Nanobody mutations against a peptidase S26 domain-containing protein

The target is a peptidase S26 domain-containing protein from Sulfuricurvum sp. IAE1.

Target sequence: MGMKISRQSLKPVFRSKLLWAGLAWVALFPTVYEALPTRIELTMDHSLEHSVWLTHKPFDPAKDQYGVFAPTVKNEYTRDVKYLFKEIGCRGGQELQSSITGEYFCESKYLGSAKPTDKNGKPVEHFVFNGIIPEGSFFMVGTHERSYDSRYYGFVRADQIERGARPLW

Starting nanobody, numbered sequentially: QVQLQESGGGLVQAGGSLRLSCAASGTTSSIKFTGWYRQAPGKEREFVATINRSGKTSYADSVKGRFTISRDNAKNTVYLQMNSLKPEDTAVYYCAVLVKGYTYELYWGQGTQVTVSS

Predicted complex (target, then binder):
């Protein structure tokens, strides 16, 4: 017969419905949050002016101005990045022009330039494309001059953009 | 080859106006865009305005409503009308053209100084 150790101080804690409800909520919250079709998200990334966003699923290729997507390339610039928040600079069906020196234009709009080197002086190649963007593809940009975006890794497809976004602040 | 000559810069008091000109010569039929950039001391060159072949324009947010880009095709000249000038607008202003040849290349003028005093 097993010795009954005094576990009353432990058993009330483990038997509390409030404690177990709290533990279940903590365990389920990340799953529920990730499943929400519309949610508020924060960015600490300085590639855009805004840091508080309302995101929604699915991404609307026709109406959304911002998108959330996983990096399309794996390198030293994306190693620690799970998701990127970028603005749509140019859409499928629009004409994108890029100079050999890395200046980008969509129709009449200047989108920014690619830098020839990173912040440490290391050479960085840029994406060169001139013509009509294929339908379902997007040229994604950030507002920061050193935003790592489509100026370097090229188009992002609609099926790679997991959520649309709208700035709250 | 395209060659650019800027003119119209100078010293002006805050709230004043200037009109910059960019005269293009050479193979001008291949120009896709003409634009203005500026560079303040110790800062990187930044976009100001563009005009494309169809006459559509684009502006940096910092100059919208104050600056107007326009073109005179007969003179191959693009203008930047700068109104309500602020000391923050002090910079060397460069004309640039995007030229379609075998590749797309951006050609720069020599620059013209704009100084806005308070």
């Amino acid at each position: 017969m097993g010795m009954k150790i005094s576990r009353q101080s432990l058993k009330p804690v483990f038997r509390s419905k409030l404690l177990w409800a709290g533990l279940a909520w903590v365990a389920l919250f990340p799953t529920v949050y990730e499943a929400l079709p519309t949610r508020i998200e924060l960015t600490m990334d300085h590639s855009l002016e805004h840091s508080v966003w309302l995101t929604h699923k699915p991404f609307d290729p026709a109406k959304d101005q911002y998108g959330v997507f996983a990096p399309t390339v794996k390198n030293e610039y994306t190693r620690d990045v799970k998701y990127l928040f970028k603005e749509i600079g140019c859409r499928g069906g629009q004409e994108l022009q890029s100079s050999i020196t890395g200046e980008y234009f969509c129709e009449s709009k200047y989108l920014g330039s690619a830098k020839p080197t990173d912040k440490n002086g290391k050479p960085v190649e840029h994406f060169v494309f001139n013509g009509i963007i294929p339908e379902g593809s997007f040229f994604m940009v950030g507002t920061h001059e050193r935003s790592y975006d489509s100026r370097y890794y090229g188009f992002v497809r609609a099926d790679q953009i997991e959520r649309g976004a709208r700035p709250l602040w | 080859q395209v060659q650019l000559q800027e003119s119209g810069g100078g010293l002006v008091q805050a709230g004043g106006s200037l009109r910059l000109s960019c005269a293009a010569s050479g193979t001008t039929s291949s120009i896709k865009f003409t634009g203005w950039y500026r560079q303040a001391p110790g800062k990187e060159r930044e976009f100001v305005a563009t005009i494309n072949r169809s006459g559509k324009t684009s502006y940096a947010d910092s100059v919208k409503g104050r600056f107007t880009i326009s073109r005179d095709n007969a003179k191959n000249t693009v203008y930047l009308q700068m109104n309500s000038l602020k000391p923050e607008d002090t910079a060397v202003y460069y004309c640039a053209v995007l030229v379609k040849g075998y590749t797309y290349e951006l050609y720069w003028g020599q620059g013209t100084q704009v100084t806005v005093s308070s």

All structures and outcomes here are computed predictions, and none has been checked at the bench.

The first variant is p.Leu106Phe, in the nanobody's CDR3, where the leucine packs against the target's Glu103. It ranks worse than the starting design. The model cannot place it on the target with confidence, so there are no new contacts to read. A rigid aromatic ring may fit this spot less well than an aliphatic chain.

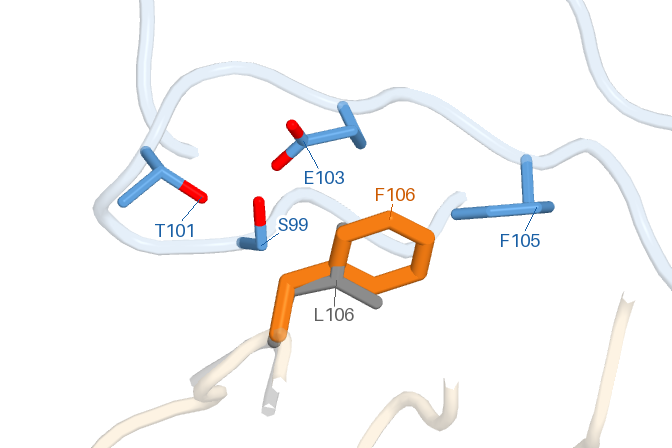
Close-up of p.Leu106Phe near target Ser99, Thr101, Glu103 and Phe105, with the old side chain gray, the new one orange and the target's residues blue. Each close-up shows one of several predicted models, with close polar atoms joined by dashes; the text follows the consensus of the predictions, so the two can differ.

Next door, p.Glu105Tyr replaces a CDR3 glutamate that only grazes target Ser99 and Ile100. The result is a predicted loss, with no reliable binding pose. Such faint contacts hardly explain it, although the glutamate could matter for the shape of the loop.

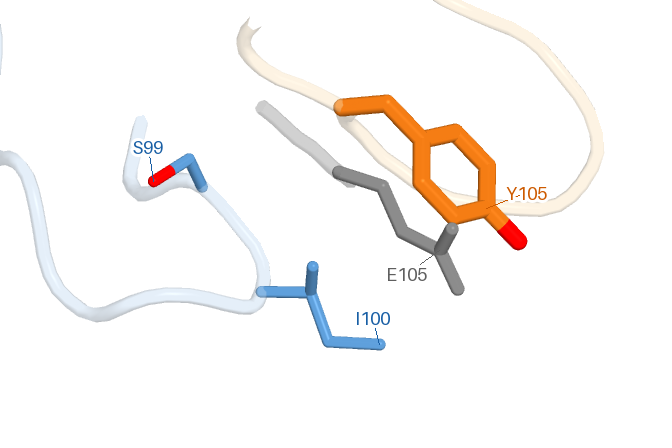
Close-up of p.Glu105Tyr with target Ser99 and Ile100.

In CDR1, p.Phe33Tyr adds a hydroxyl to a ring that rests against target Gln97, Phe105, Glu107 and Ser108. This is expected to reduce affinity, and the docking becomes uncertain. With so many neighbors around the ring, there may be no room to lengthen it.

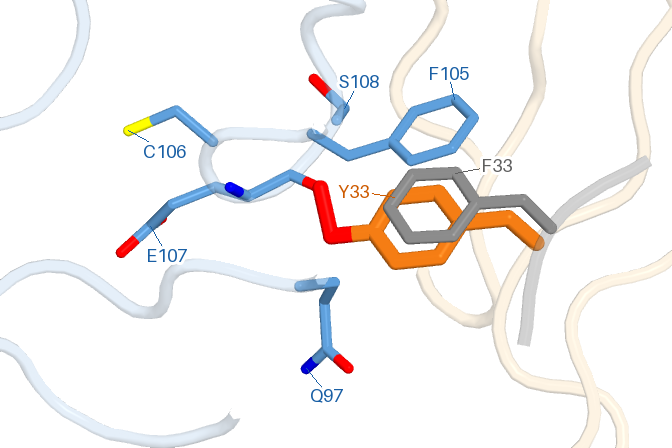
Close-up of p.Phe33Tyr with target Gln97, Phe105, Cys106, Glu107 and Ser108.

The mutation p.Asn52Ala trims a CDR2 residue that brushes target Glu107 and Ser108. It ranks about the same, so the starting design remains the current lead. The alanine makes no lasting contact. Elsewhere, the nanobody's Leu106 picks up target Phe105, while its Glu44 loses a salt bridge to target Lys115. Either these shifts offset each other or they matter little, and the asparagine looks dispensable.

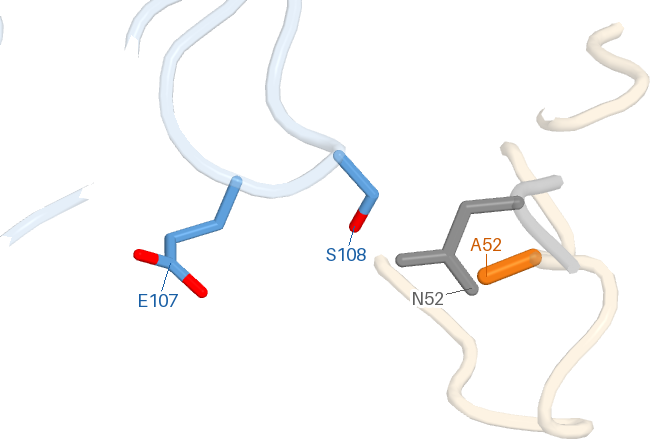
Close-up of p.Asn52Ala with target Glu107 and Ser108.

With p.Phe33Asp, a small acid takes the place of the CDR1 ring lying against target Gln97, Phe105, Glu107 and Ser108. The predicted loss is large, and no dependable pose emerges. Aspartate probably gives up the ring's packing while bringing a negative charge close to the target's Glu107.

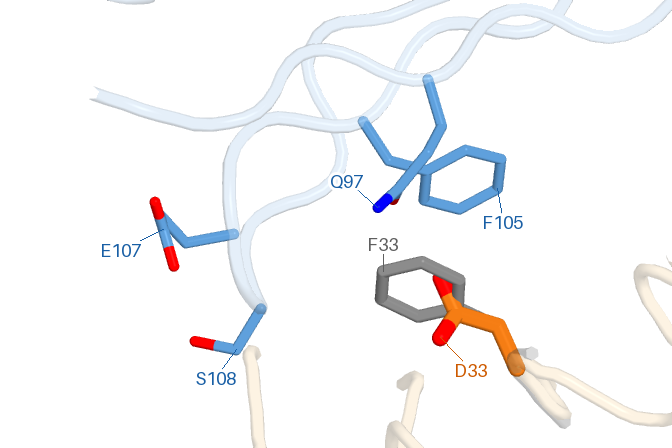
Close-up of p.Phe33Asp, laid onto the earlier design's pose, with target Gln97, Phe105, Glu107 and Ser108.

Back in CDR3, p.Tyr104Ile changes a residue that packs on target Gln97 and Asn130 and forms a backbone-to-backbone hydrogen bond with target Ile100. Predicted affinity is essentially unchanged, and the tyrosine stays. Isoleucine keeps the hydrogen bond and the Asn130 contact, trading Gln97 for Ser98 and Ser99. A main-chain bond needs no particular side chain, which may be why the swap is tolerated.

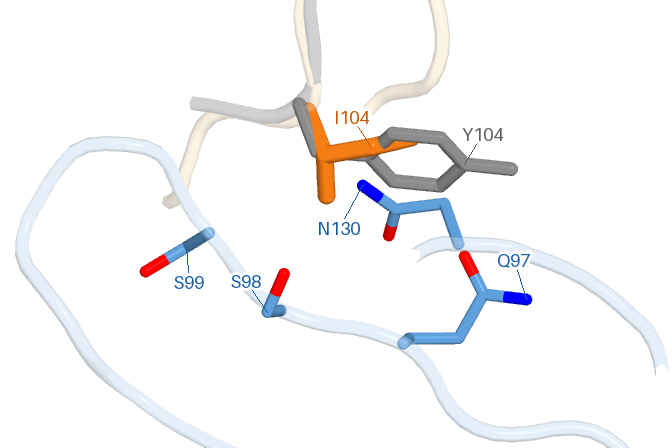
Close-up of p.Tyr104Ile with target Gln97, Ser98, Ser99 and Asn130.

The variant p.Leu98Asp puts a charge in CDR3 where leucine leans on the target's Phe105. It ranks far worse, and the model finds no convincing placement. The likely cost is the loss of a hydrophobic contact, along with stripping water from a carboxylate that an aromatic face cannot compensate.

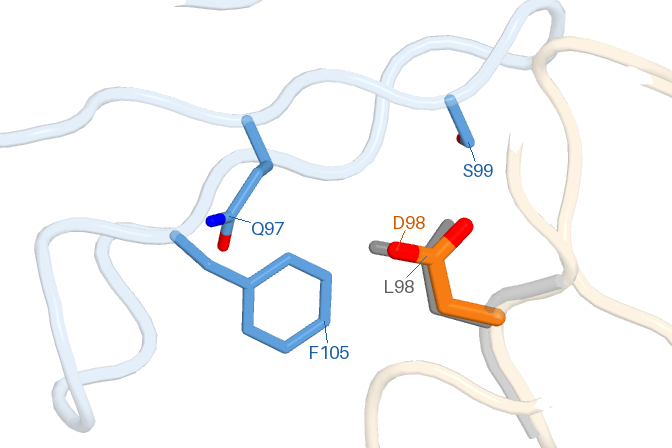
Close-up of p.Leu98Asp, laid onto the earlier design's pose, with target Gln97, Ser99 and Phe105.

In p.Leu106His, the leucine against target Glu103 becomes a polar ring. This is expected to reduce affinity sharply, and the pose is unresolved. Histidine might seem a good partner for a glutamate, but together with the phenylalanine result, this suggests that the site prefers nonpolar packing without a ring.

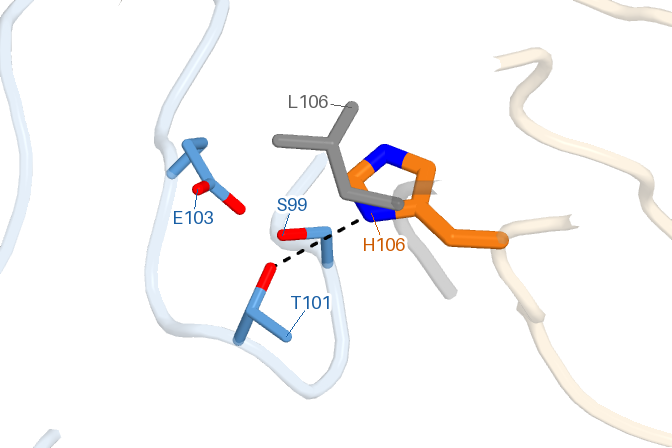
Close-up of p.Leu106His with target Ser99, Thr101 and Glu103.

The mutation p.Leu106Met swaps that same leucine, packed on target Glu103, for an unbranched thioether. It gives a predicted gain and becomes the current lead. Methionine keeps the Glu103 contact and also reaches target Phe105. Its flexible, largely nonpolar chain can presumably settle along the surface where the rings could not, and sulfur tends to pack well against aromatics.

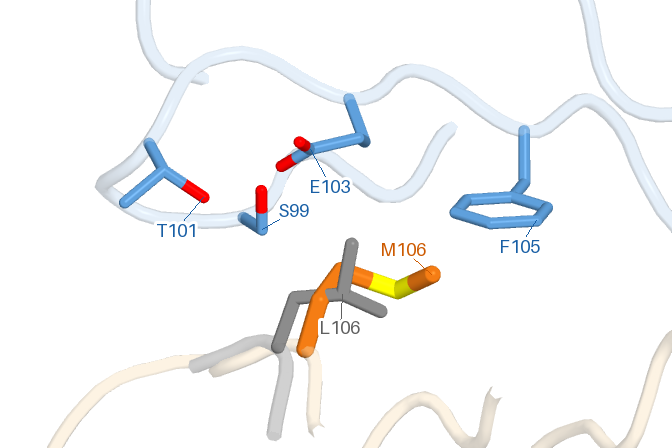
Close-up of p.Leu106Met with target Ser99, Thr101, Glu103 and Phe105.

On that background, p.Thr57Ile alters a CDR2 threonine that just skims target Ser108. The variant ranks worse than the current lead. Isoleucine has no consistent contact with the target, and packing on target Gln97 passes from the nanobody's Tyr104 to its Leu98. These small shifts offer no clear explanation.

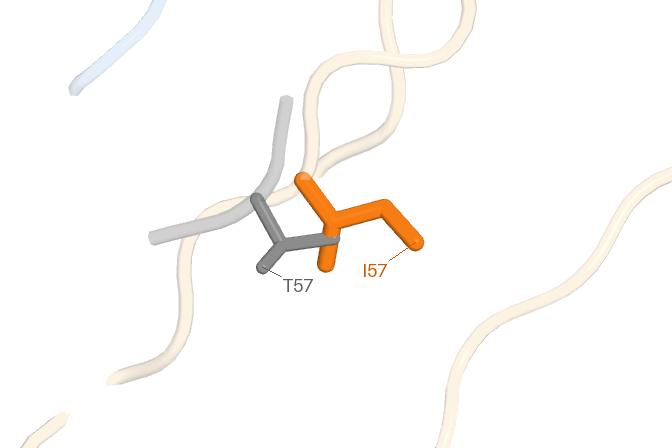
Close-up of p.Thr57Ile, with no target residue near enough to be drawn.

The CDR3 mutation p.Tyr102Pro replaces a tyrosine that has no stable contact with the target. It is expected to enhance affinity and is carried forward alongside Met106. The proline has no stable contact either, so any benefit is probably indirect. By restricting the backbone, it may hold the loop in a shape that presents the nanobody's Tyr104 and Met106 to the target.

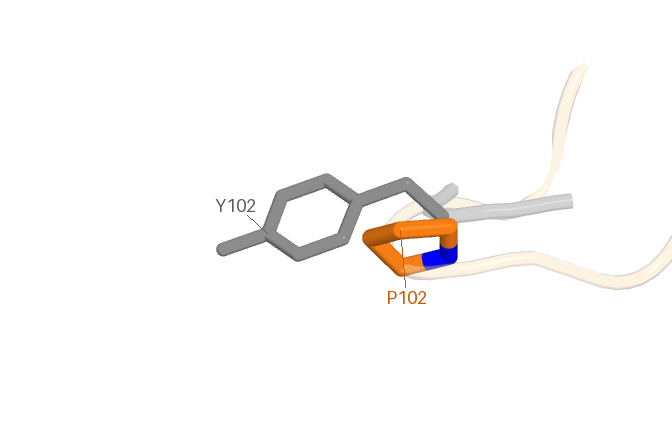
Close-up of p.Tyr102Pro, with no target residue near enough to be drawn.

Next is p.Phe33His in CDR1, where the phenylalanine in the current lead packs on target Phe105 and Ser108. This variant ranks far better and takes over as the current lead. Histidine still packs on Phe105 and adds a hydrogen bond to target Gln97, although the Ser108 contact goes, as does a salt bridge between the nanobody's Lys32 and target Glu95. A compact ring with its own polar atoms seems to suit this mixed patch, whereas tyrosine may be too long and aspartate is charged and has no ring. Those two were tried on the starting design, so the comparison is imperfect.

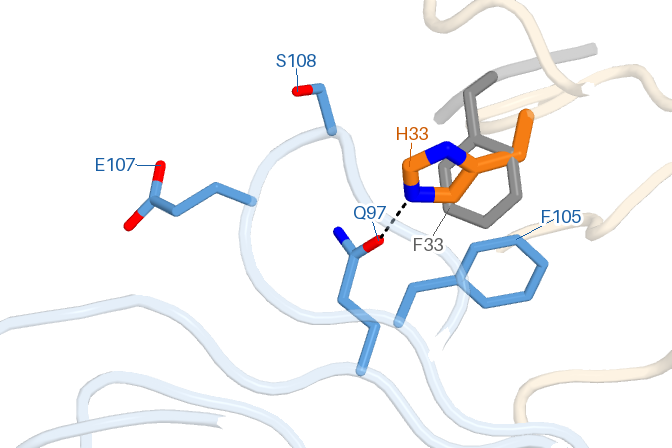
Close-up of p.Phe33His with target Gln97, Phe105, Glu107 and Ser108.

Beside it, p.Lys32Asn shortens a CDR1 residue that now makes only glancing contact with target Gln97. There is no clear predicted gain or loss, and the lysine is kept. Asparagine packs against Gln97 and hydrogen-bonds to it, while the nanobody's His33 and Asn52 both gain contact with target Ser108. The extra contacts may add little because polar groups at the rim can bond about as well with water.

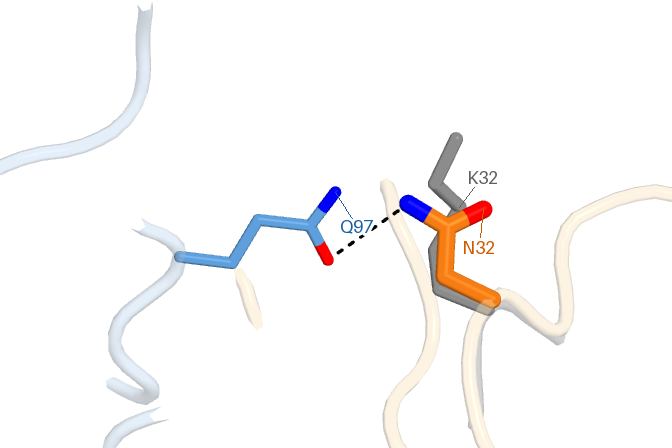
Close-up of p.Lys32Asn with target Gln97.

With p.Met106Arg, a long, positively charged side chain replaces the CDR3 methionine lying on target Glu103 and Phe105. A large predicted loss follows, and the complex can no longer be modelled with confidence. A salt bridge to Glu103 looks plausible on paper, but the variants at this position suggest that the glutamate serves mainly as a packing surface, best met by a nonpolar chain.

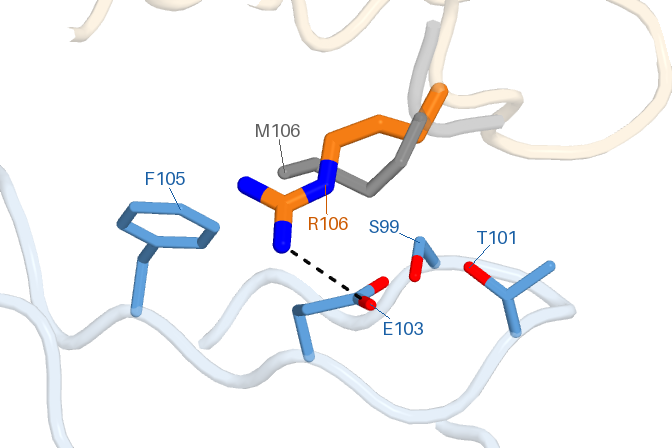
Close-up of p.Met106Arg with target Ser99, Thr101, Glu103 and Phe105.

The variant p.Leu98Tyr enlarges the CDR3 leucine, which in the current lead touches target Gln97, Ser99 and Phe105. It ranks far worse. Tyrosine keeps those contacts, adds packing on target Ser98, and hydrogen-bonds to the Ser98 backbone and to target Asn130, while the nanobody's Tyr104 loses its contact with Gln97. The added contacts do not explain the drop. Possibly the ring crowds its neighbors, or burying its hydroxyl costs more than the bonds repay. Like the aspartate result, this points to a medium-sized nonpolar residue.

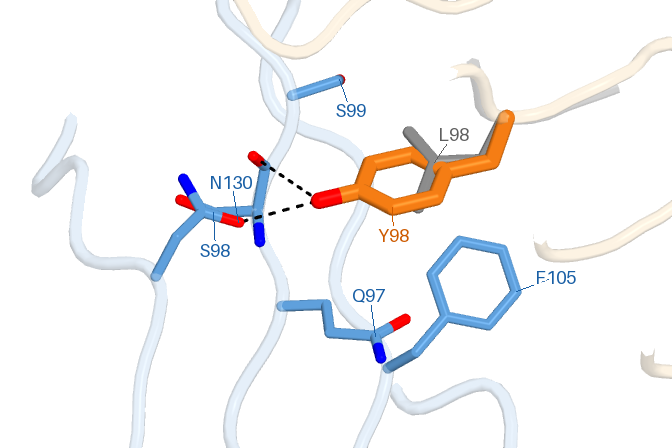
Close-up of p.Leu98Tyr with target Gln97, Ser98, Ser99, Phe105 and Asn130.

The best design overall carries p.Phe33His, p.Tyr102Pro and p.Leu106Met. It ranks far better than the start, and its interface is predicted with confidence.

Final nanobody: QVQLQESGGGLVQAGGSLRLSCAASGTTSSIKHTGWYRQAPGKEREFVATINRSGKTSYADSVKGRFTISRDNAKNTVYLQMNSLKPEDTAVYYCAVLVKGPTYEMYWGQGTQVTVSS

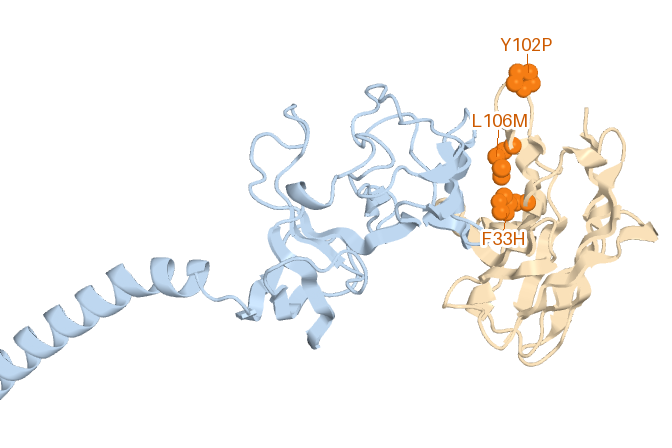
The whole final complex, with the target pale blue, the nanobody pale orange and the side chains that differ from the start as orange spheres.

The predictions favor a binder that gathers around the target's strand residues Gln97, Ser99, Glu103 and Phe105, with nanobody positions 33, 98 and 106 all meeting Phe105. Position 33 does best with a compact ring that can hydrogen-bond to Gln97, position 98 with leucine, and position 106 with a flexible nonpolar chain spanning Glu103 and Phe105. Position 104 supplies a backbone hydrogen bond to target Ile100 and accepts tyrosine or isoleucine, while proline is favored at 102 without any steady contact.

Around that core, the nanobody's framework residues Tyr37 and Phe47 pack on target Tyr110, its Lys56 rests on target Ser108, and its Glu44 forms salt bridges with target Lys115 and Arg146 despite sitting near Glu145. None of these nanobody positions was mutated, so their weight is unknown. The predictions argue against aspartate or tyrosine at 33 and 98, rings or arginine at 106, tyrosine at 105 and isoleucine at 57, and they show that more contacts alone do not make a design rank better.